Designing a nanobody against the UPF0235 protein C4551_00965

The site on the bacterial UPF0235 protein C4551_00965 posed a problem of mixed chemistry. Its strands, loops and neighbouring helix placed greasy side chains among polar and charged ones, and a binder covering such a surface must make up for the water it displaces. All structures and outcomes described here were computed, and none was measured.

The target sequence was: MGPPATFRVRARPGASRTEIAGFHGDALAVRLAAPPEKGRANRALLSFLATELRLRPSDLRIVAGSSSRDKIVEIRGLPHEELQRRLMALAGPPERR

The starting nanobody was: QVQLQESGGGLVQAGGSLRLSCAASGSLSSYSYLGWYRQAPGKQREFVAISWKGKEYYAGSVKGRFTISRDNAKNTVYLQMNSLEPEDTAVYYCNVYRFLRHYWGQGTQVTVSA

Predicted structure:
């Protein structure tokens, strides 16, 4: 079992639809059609990411920034290199600045 | 090429303290976030502490006992470990994240005896 896979997410609740919106820096940008209440938004985010990454919701948790738009999410049971490939497939490479 | 070098590990009695250091080859401000992970024998490497955007985040098992800090001028990350218990025994790894990649040091062994 390799090291845990963590990555950055920037979540924007209160959107008209839930969708991947590319990268904001090195954070996966996600618009959420969920109320801005952090408990509901966080559950919606993790459920959506689990579906998009082909994981179970129990494989994901927020380890930093739970009350912020900017979050770090941990994935269990998936090597980071595979996570990197799946993120790139969802959103393309992050832009360099 | 990101290079990270941990130091400060060792043997300590339960209740004791250690401070780990991690020297980075590049500027700490060039990384998205940085932190410490640990791996006990037969277990997965686990999150211990993250320093991100001026805030610190800890695994529940170490909250109140461990403190992550950084010195940007020295390109060094620290982990102050107080009130150590045998369950803290592990190899501790310095970690930085940038552009979807994690970079790791070689690890430093921490052993806490009863």
């Amino acid at each position: 079992m390799g090291p845990p896979a963590t990555f950055r997410v920037r979540a924007r609740p209160g959107a008209s639809r839930t969708e991947i919106a590319g990268f904001h820096g090195d954070a996966l940008a996600v618009r959420l059609a969920a109320p801005p209440e952090k408990g509901r938004a966080n559950r919606a985010l993790l459920s959506f990411l689990a579906t998009e990454l082909r994981l179970r919701p129990s494989d994901l948790r927020i380890v930093a920034g739970s009350s912020s738009r900017d979050k770090i999410v941990e994935i269990r049971g998936l090597p980071h290199e595979e996570l990197q490939r799946r993120l790139m497939a969802l959103a393309g490479p992050p832009e360099r600045r | 090429q990101v290079q990270l070098q941990e130091s400060g590990g060792g043997l300590v009695q339960a209740g004791g303290s250690l401070r780990l250091s991690c020297a980075a080859s590049g500027s700490l401000s060039s990384y998205s976030y940085l932190g410490w992970y640990r791996q006990a024998p037969g277990k997965q490497r686990e999150f211990v502490a993250i320093s991100w955007k001026g805030k610190e985040y800890y695994a529940g098992s170490v909250k109140g006992r461990f403190t992550i800090s950084r010195d940007n001028a020295k390109n060094t990350v620290y982990l102050q470990m107080n009130s150590l218990e045998p369950e803290d025994t592990a190899v501790y790894y310095c970690n930085v994240y940038r552009f979807l990649r994690h970079y790791w040091g070689q690890g430093t062994q921490v052993t806490v005896s009863a």

Numbering runs sequentially along each chain and follows no antibody scheme. The binder met the target with framework residues and its three variable loops, CDR1 to CDR3. Each trial mutated the best design so far, called the reference, and was judged against it.

Trial 1 made W52F in CDR2, and I'd call it a predicted winner for binding. Tryptophan had rested against target A64, D70, K71 and I72. Phenylalanine gave up A64, kept the rest and reached target R8, while binder K53 gained packing against target D70. The smaller ring may have settled more comfortably on these strands. W52F was carried forward.

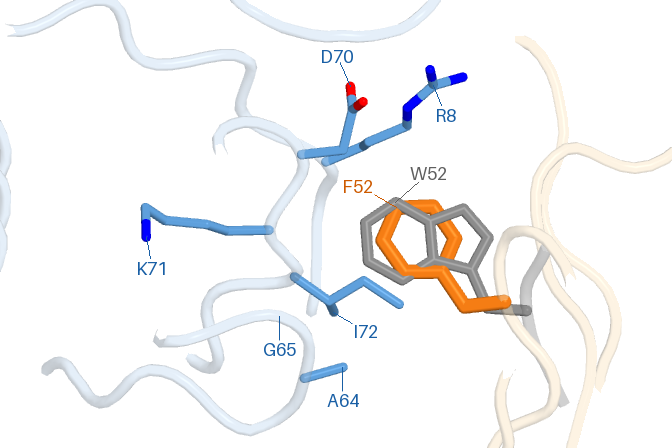
W52F beside target R8, A64, D70, K71 and I72, with the old side chain gray, the new one orange and target residues blue. Dashes in these pictures mark polar contacts in a single prediction; the description keeps to bonds found in a majority of the models.

Trial 2 made Y97L in CDR3, which rendered the binder far less potent in the prediction. Tyrosine had lain against target F7, a strand residue, and the leucine variant could not be placed reliably. Losing the ring may have unsettled this particular design, but no new contacts were available to confirm that. The reference stood.

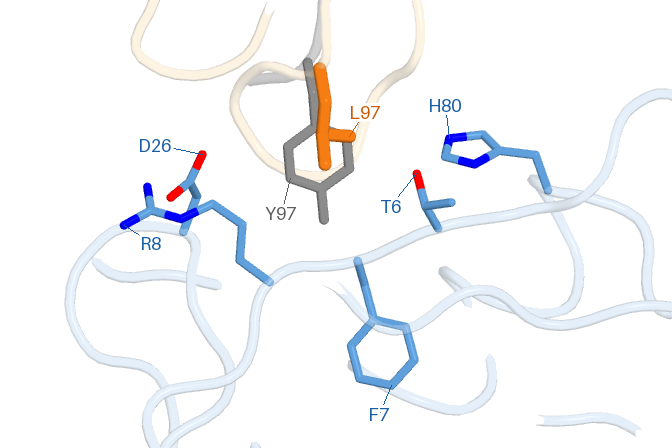
Y97L with target T6, F7, R8 and D26.

Trial 3 put S32Y+F52M+K53Y+H102Y in place, and predicted binding fell sharply. In the reference, binder S32 had hydrogen-bonded to target R8 and D26, F52 had covered the patch around target I72, K53 had formed a salt bridge with target D70, and H102 had hydrogen-bonded to target T6. The variant had no dependable pose, and with all three loops changed, no single mutation could be blamed. All were dropped.

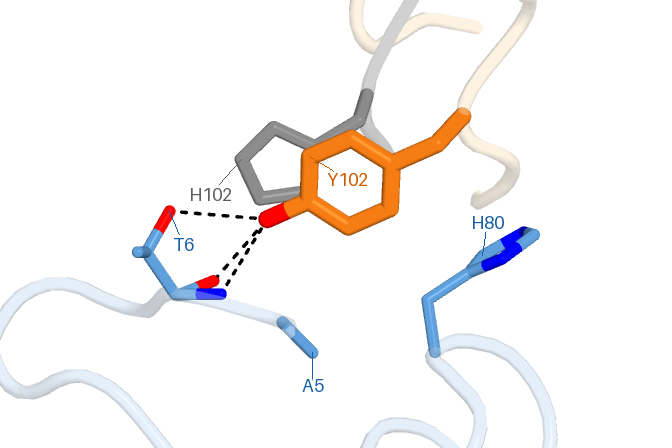
H102Y with target A5, T6 and H80.

Trial 4 made F52L+H102N, a pair I'd call a winner for modelled binding. Leucine kept contact with target R8, D70 and I72 but lost K71. In CDR3, asparagine preserved histidine's hydrogen bonds to the backbone and side chain of target T6, as a compact amide can, while letting go of target H80. The framework also gained hydrogen bonds, from binder Y37 to target E74 and from the backbone of binder R45 to target R76. Neither mutation could be credited alone, and both entered the reference.

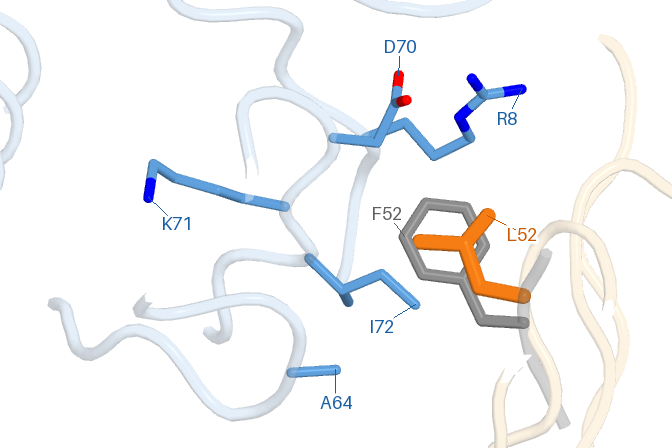
F52L with target R8, D70, K71 and I72.

Trial 5 made N102D, which was predicted to render the binder much less potent. Aspartate kept a hydrogen bond to target T6 and gained a salt bridge with target R8, but the bond to the T6 backbone vanished, as did binder L52's packing on R8. Unlike asparagine and histidine, a charged aspartate side chain cannot donate a hydrogen bond, and that probably mattered more than the new charge pair. N102 stayed.

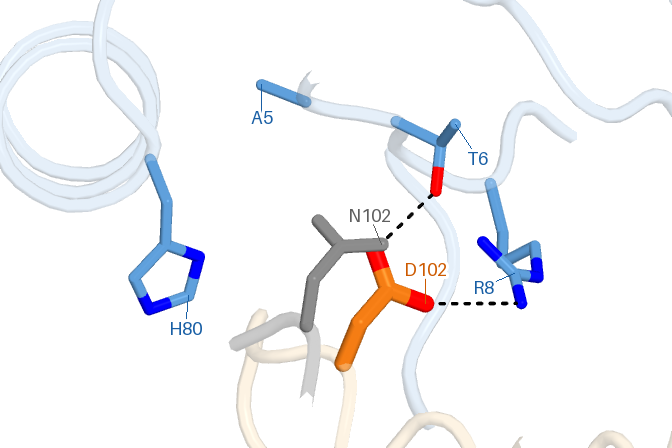
N102D with target T6, R8 and H80.

Trial 6 placed L100P in CDR3, and computed binding fell steeply. Leucine had nestled among target F23, Q84, L87, M88 and P94, a largely hydrophobic patch involving the helix. Proline reached only Q84. Binder F99 picked up target F23, D26 and P94 without rescuing the design. Proline's short reach and constrained backbone were both plausible causes, and leucine was retained.

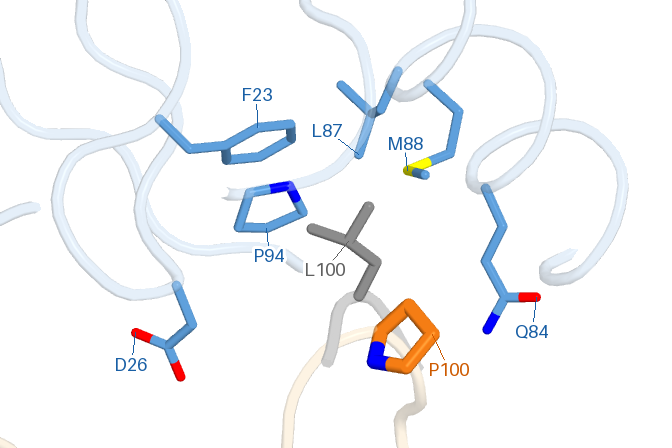
L100P with target F23, Q84, L87, M88 and P94.

Trial 7 made Y33E+I50F+Y57R+F99L, which I'd call a heavy loser for predicted binding. Binder Y33 in CDR1 had hydrogen-bonded to target T6 and F7 and leaned on R8 and I72. In CDR2, I50 had touched target I72 and Y57 had covered target A64 and G65, whereas F99 in CDR3 had only grazed the surface. No convincing complex emerged. Putting charges where rings had packed may have been costly, though the effects were inseparable. The set was discarded.

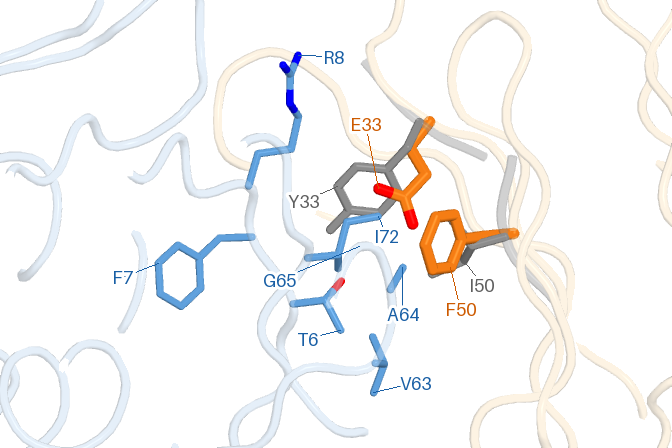
Y33E+I50F laid onto the earlier design's pose, with target T6, F7, R8, V63 and I72.

Trial 8 made I50K+R101G, rendering the binder far less potent as modelled. Binder I50 had sat against target I72, and R101 in CDR3 had hydrogen-bonded to target Q84 on the helix. The variant's placement was uncertain. A charge beside a greasy strand residue could have hurt, as could a loop loosened by glycine. Neither mutation was kept.

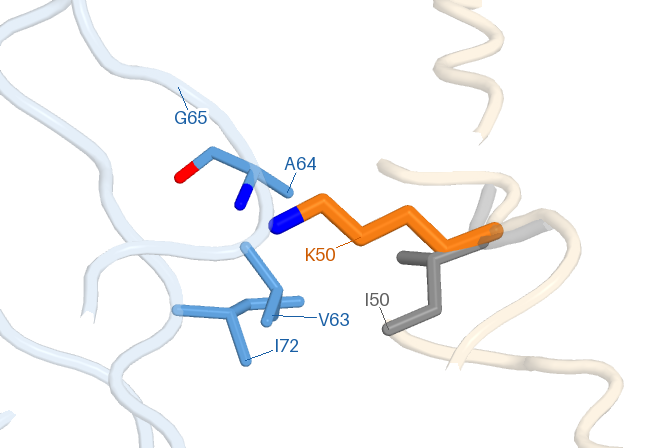
I50K laid onto the earlier design's pose, with target V63, A64, G65 and I72.

Trial 9 put L100N in place, and expected binding fell a long way. Leucine's fit among target F23, L87, M88 and their neighbours gave way to a complex too uncertain to interpret. Asparagine is close to leucine in size but polar, so this result and the proline result together suggested a need for both reach and hydrophobicity. The reference was unchanged.

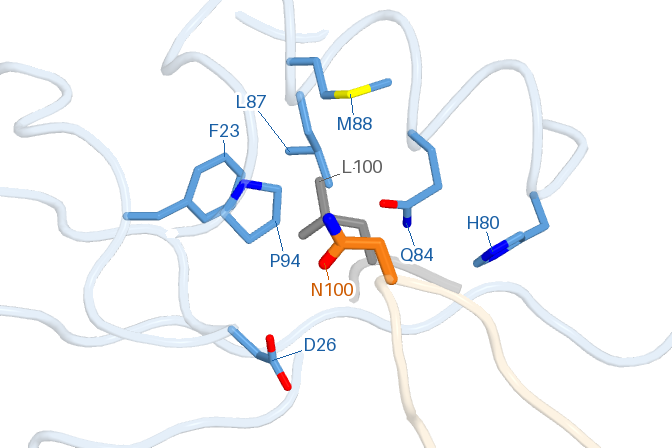
L100N with target F23, Q84, L87, M88 and P94.

Trial 10 made Y97L on the reference carrying L52 and N102, and I'd call it a predicted winner. Here tyrosine had contacted target T6, F7, R8 and D26, while leucine touched only F7, a suitable partner for a nonpolar side chain. Binder I50 gained target A64, but S32 lost its hydrogen bond to target R8 and Y33 its packing there. These contacts did not readily explain the improvement. The same mutation had failed badly in trial 2, so its effect evidently depended on binder position 52, 102 or both. Y97L joined the reference.

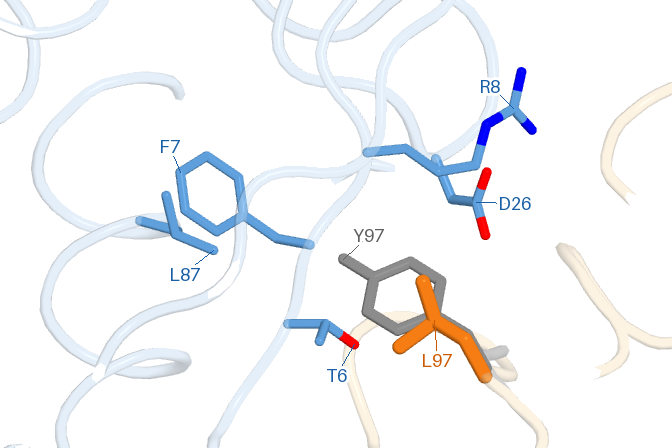
Y97L with target T6, F7, R8, D26 and L87.

Trial 11 made Y33F+K53L+L100E+R101S, which rendered the binder much less potent by prediction. It removed the Y33 hydroxyl near target T6, the K53 charge paired with target D70, and the R101 side chain resting on target H80. It also put an acid where L100 had met target F23 and M88. No trustworthy pose resulted. Earlier trials made L100E a suspect, although it was not isolated, and the reference held.

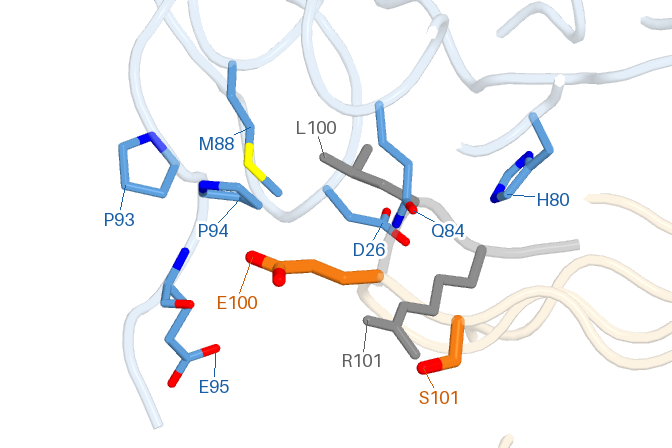
L100E+R101S laid onto the earlier design's pose, with target H80, Q84, M88 and P94.

Trial 12 placed K53G in CDR2, and predicted binding stayed about level. Lysine had formed a salt bridge with target D70 but had also sat near the positive target residues R8 and R10. Glycine made no lasting contact. Attraction and repulsion may have roughly cancelled, leaving little to lose with the side chain. The reference kept K53.

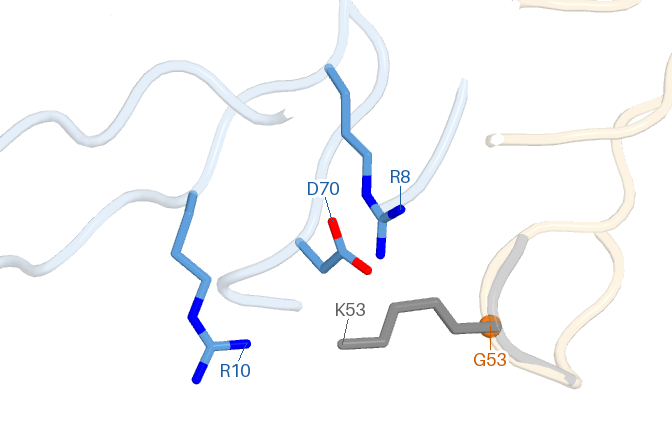
K53G with target R8, R10 and D70.

Trial 13 made Y33H+N102F, which I'd call a loser by a wide margin for computed binding. Both original residues had hydrogen-bonded to target T6, with N102 also engaging its backbone. The variant found no reliable seat. Phenylalanine lacks a polar group and histidine is shorter than tyrosine, so either could have disrupted the bonding to this strand. Both were left behind.

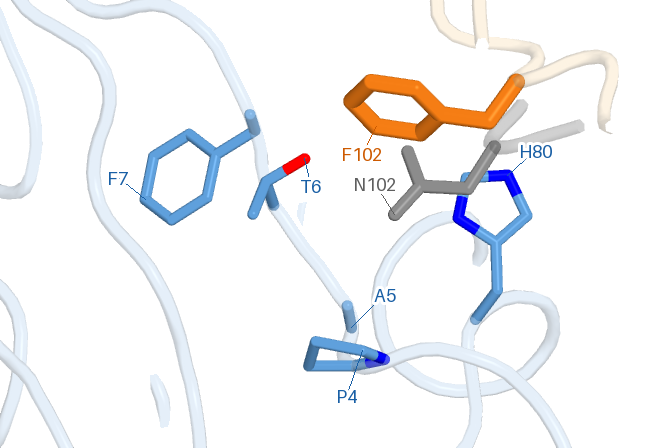
N102F with target A5, T6, F7 and H80.

Trial 14 made Y33R, expected to render the binder far less potent. Tyrosine had hydrogen-bonded to target T6 while pressing against T6 and I72, and the arginine variant gave no clear pose. Arginine can donate hydrogen bonds, but its flexible, charged chain was probably a poor substitute for a ring beside I72. Y33 remained.

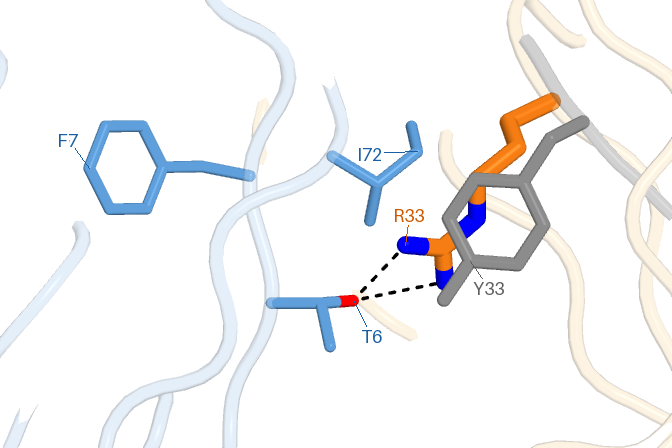
Y33R with target T6, F7 and I72.

Trial 15 placed S32P in CDR1, and modelled binding fell sharply. Serine had touched target R8 and hydrogen-bonded to target D26, whereas proline merely brushed R8. Binder Y33 also lost its hold on target T6, and Y37 its packing on target E74. A new backbone hydrogen bond from binder F99 to target D26 did not compensate. Proline may have distorted the loop and displaced its neighbour, and it was not adopted.

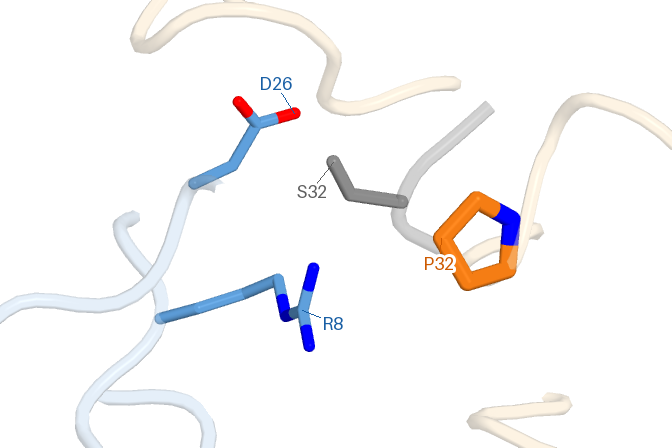
S32P with target R8 and D26.

Trial 16 made Y31F+L52F+K53G+F99G, and I'd call the set a winner for predicted binding. F52 kept leucine's contacts with target R8, D70, K71 and I72 and added A64, while binder I50 shifted from target A64 to V63. Binder position 31 had no persistent contact before or after, G53 gave up the salt bridge along with the nearby like charges, and position 99 still only skimmed the target. Broader coverage by the F52 ring was a plausible contributor, but nothing isolated it. The whole set entered the reference.

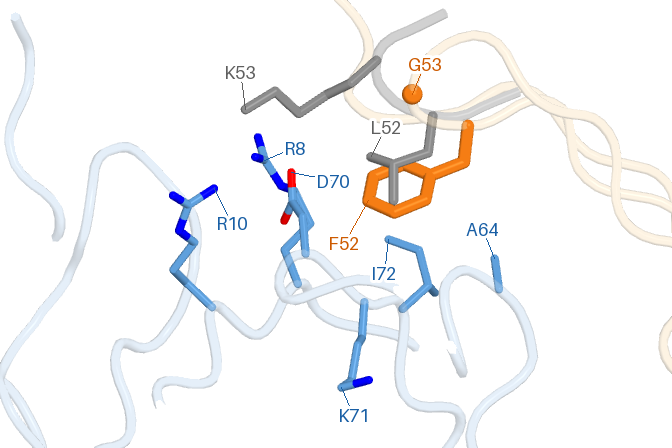
L52F+K53G with target R8, R10, A64, D70, K71 and I72.

Trial 17 made R101Y, which rendered the binder neither appreciably more nor less potent in the prediction. Arginine had leaned on target H80, and tyrosine leaned on target Q84 instead. One helix contact apparently replaced another of similar worth, and R101 stayed.

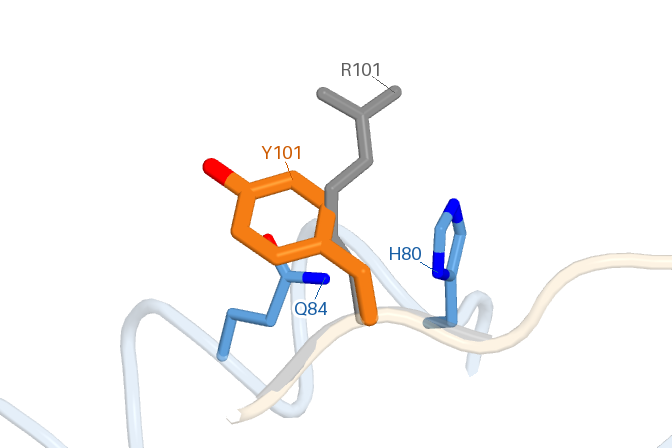
R101Y with target H80 and Q84.

The best design overall came from trial 16 and carried Y31F+W52F+K53G+Y97L+F99G+H102N relative to the start. Its predicted binding was far better than the starting nanobody's, and its interface was modelled with confidence.

Its sequence was: QVQLQESGGGLVQAGGSLRLSCAASGSLSSFSYLGWYRQAPGKQREFVAISFGGKEYYAGSVKGRFTISRDNAKNTVYLQMNSLEPEDTAVYYCNVLRGLRNYWGQGTQVTVSA

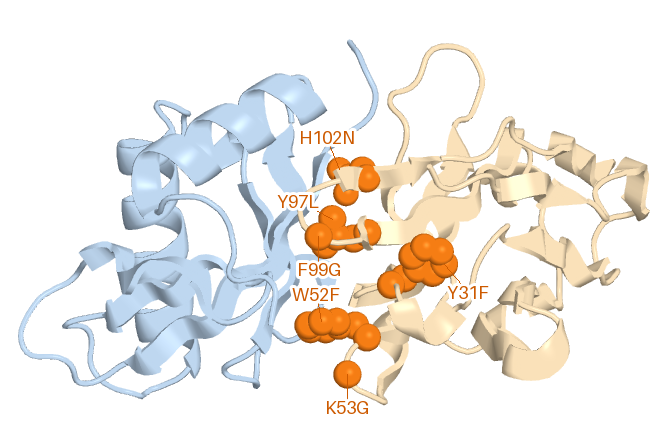
The whole final complex, with the target pale blue, the binder pale orange and the side chains that differ from the start as orange spheres.

Taken together, the predictions favored hydrogen bonds to target T6 flanked by hydrophobic packing. They preferred tyrosine at binder position 33, bonding to T6 while covering target I72, and a side chain able to donate a hydrogen bond, such as asparagine, at 102. They favored leucine at binder 100 for the patch around target F23, M88 and P94, and phenylalanine or leucine at 52 over target D70 and I72. Leucine at binder 97, against target F7, helped only after positions 52 and 102 had changed together. Binder I50 and Y57 and the untested framework residues Y37, Q44, R45, F47 and W104 supplied much of the remaining surface, while positions 53 and 101 each tolerated a substitution.

The predictions disfavored proline at binder 32 or 100, a polar residue at 100, arginine at 33 and aspartate at 102. They gave little reward for the salt bridges tested, and favored keeping the hydrophobic patches covered and the hydrogen bonds to target T6 intact.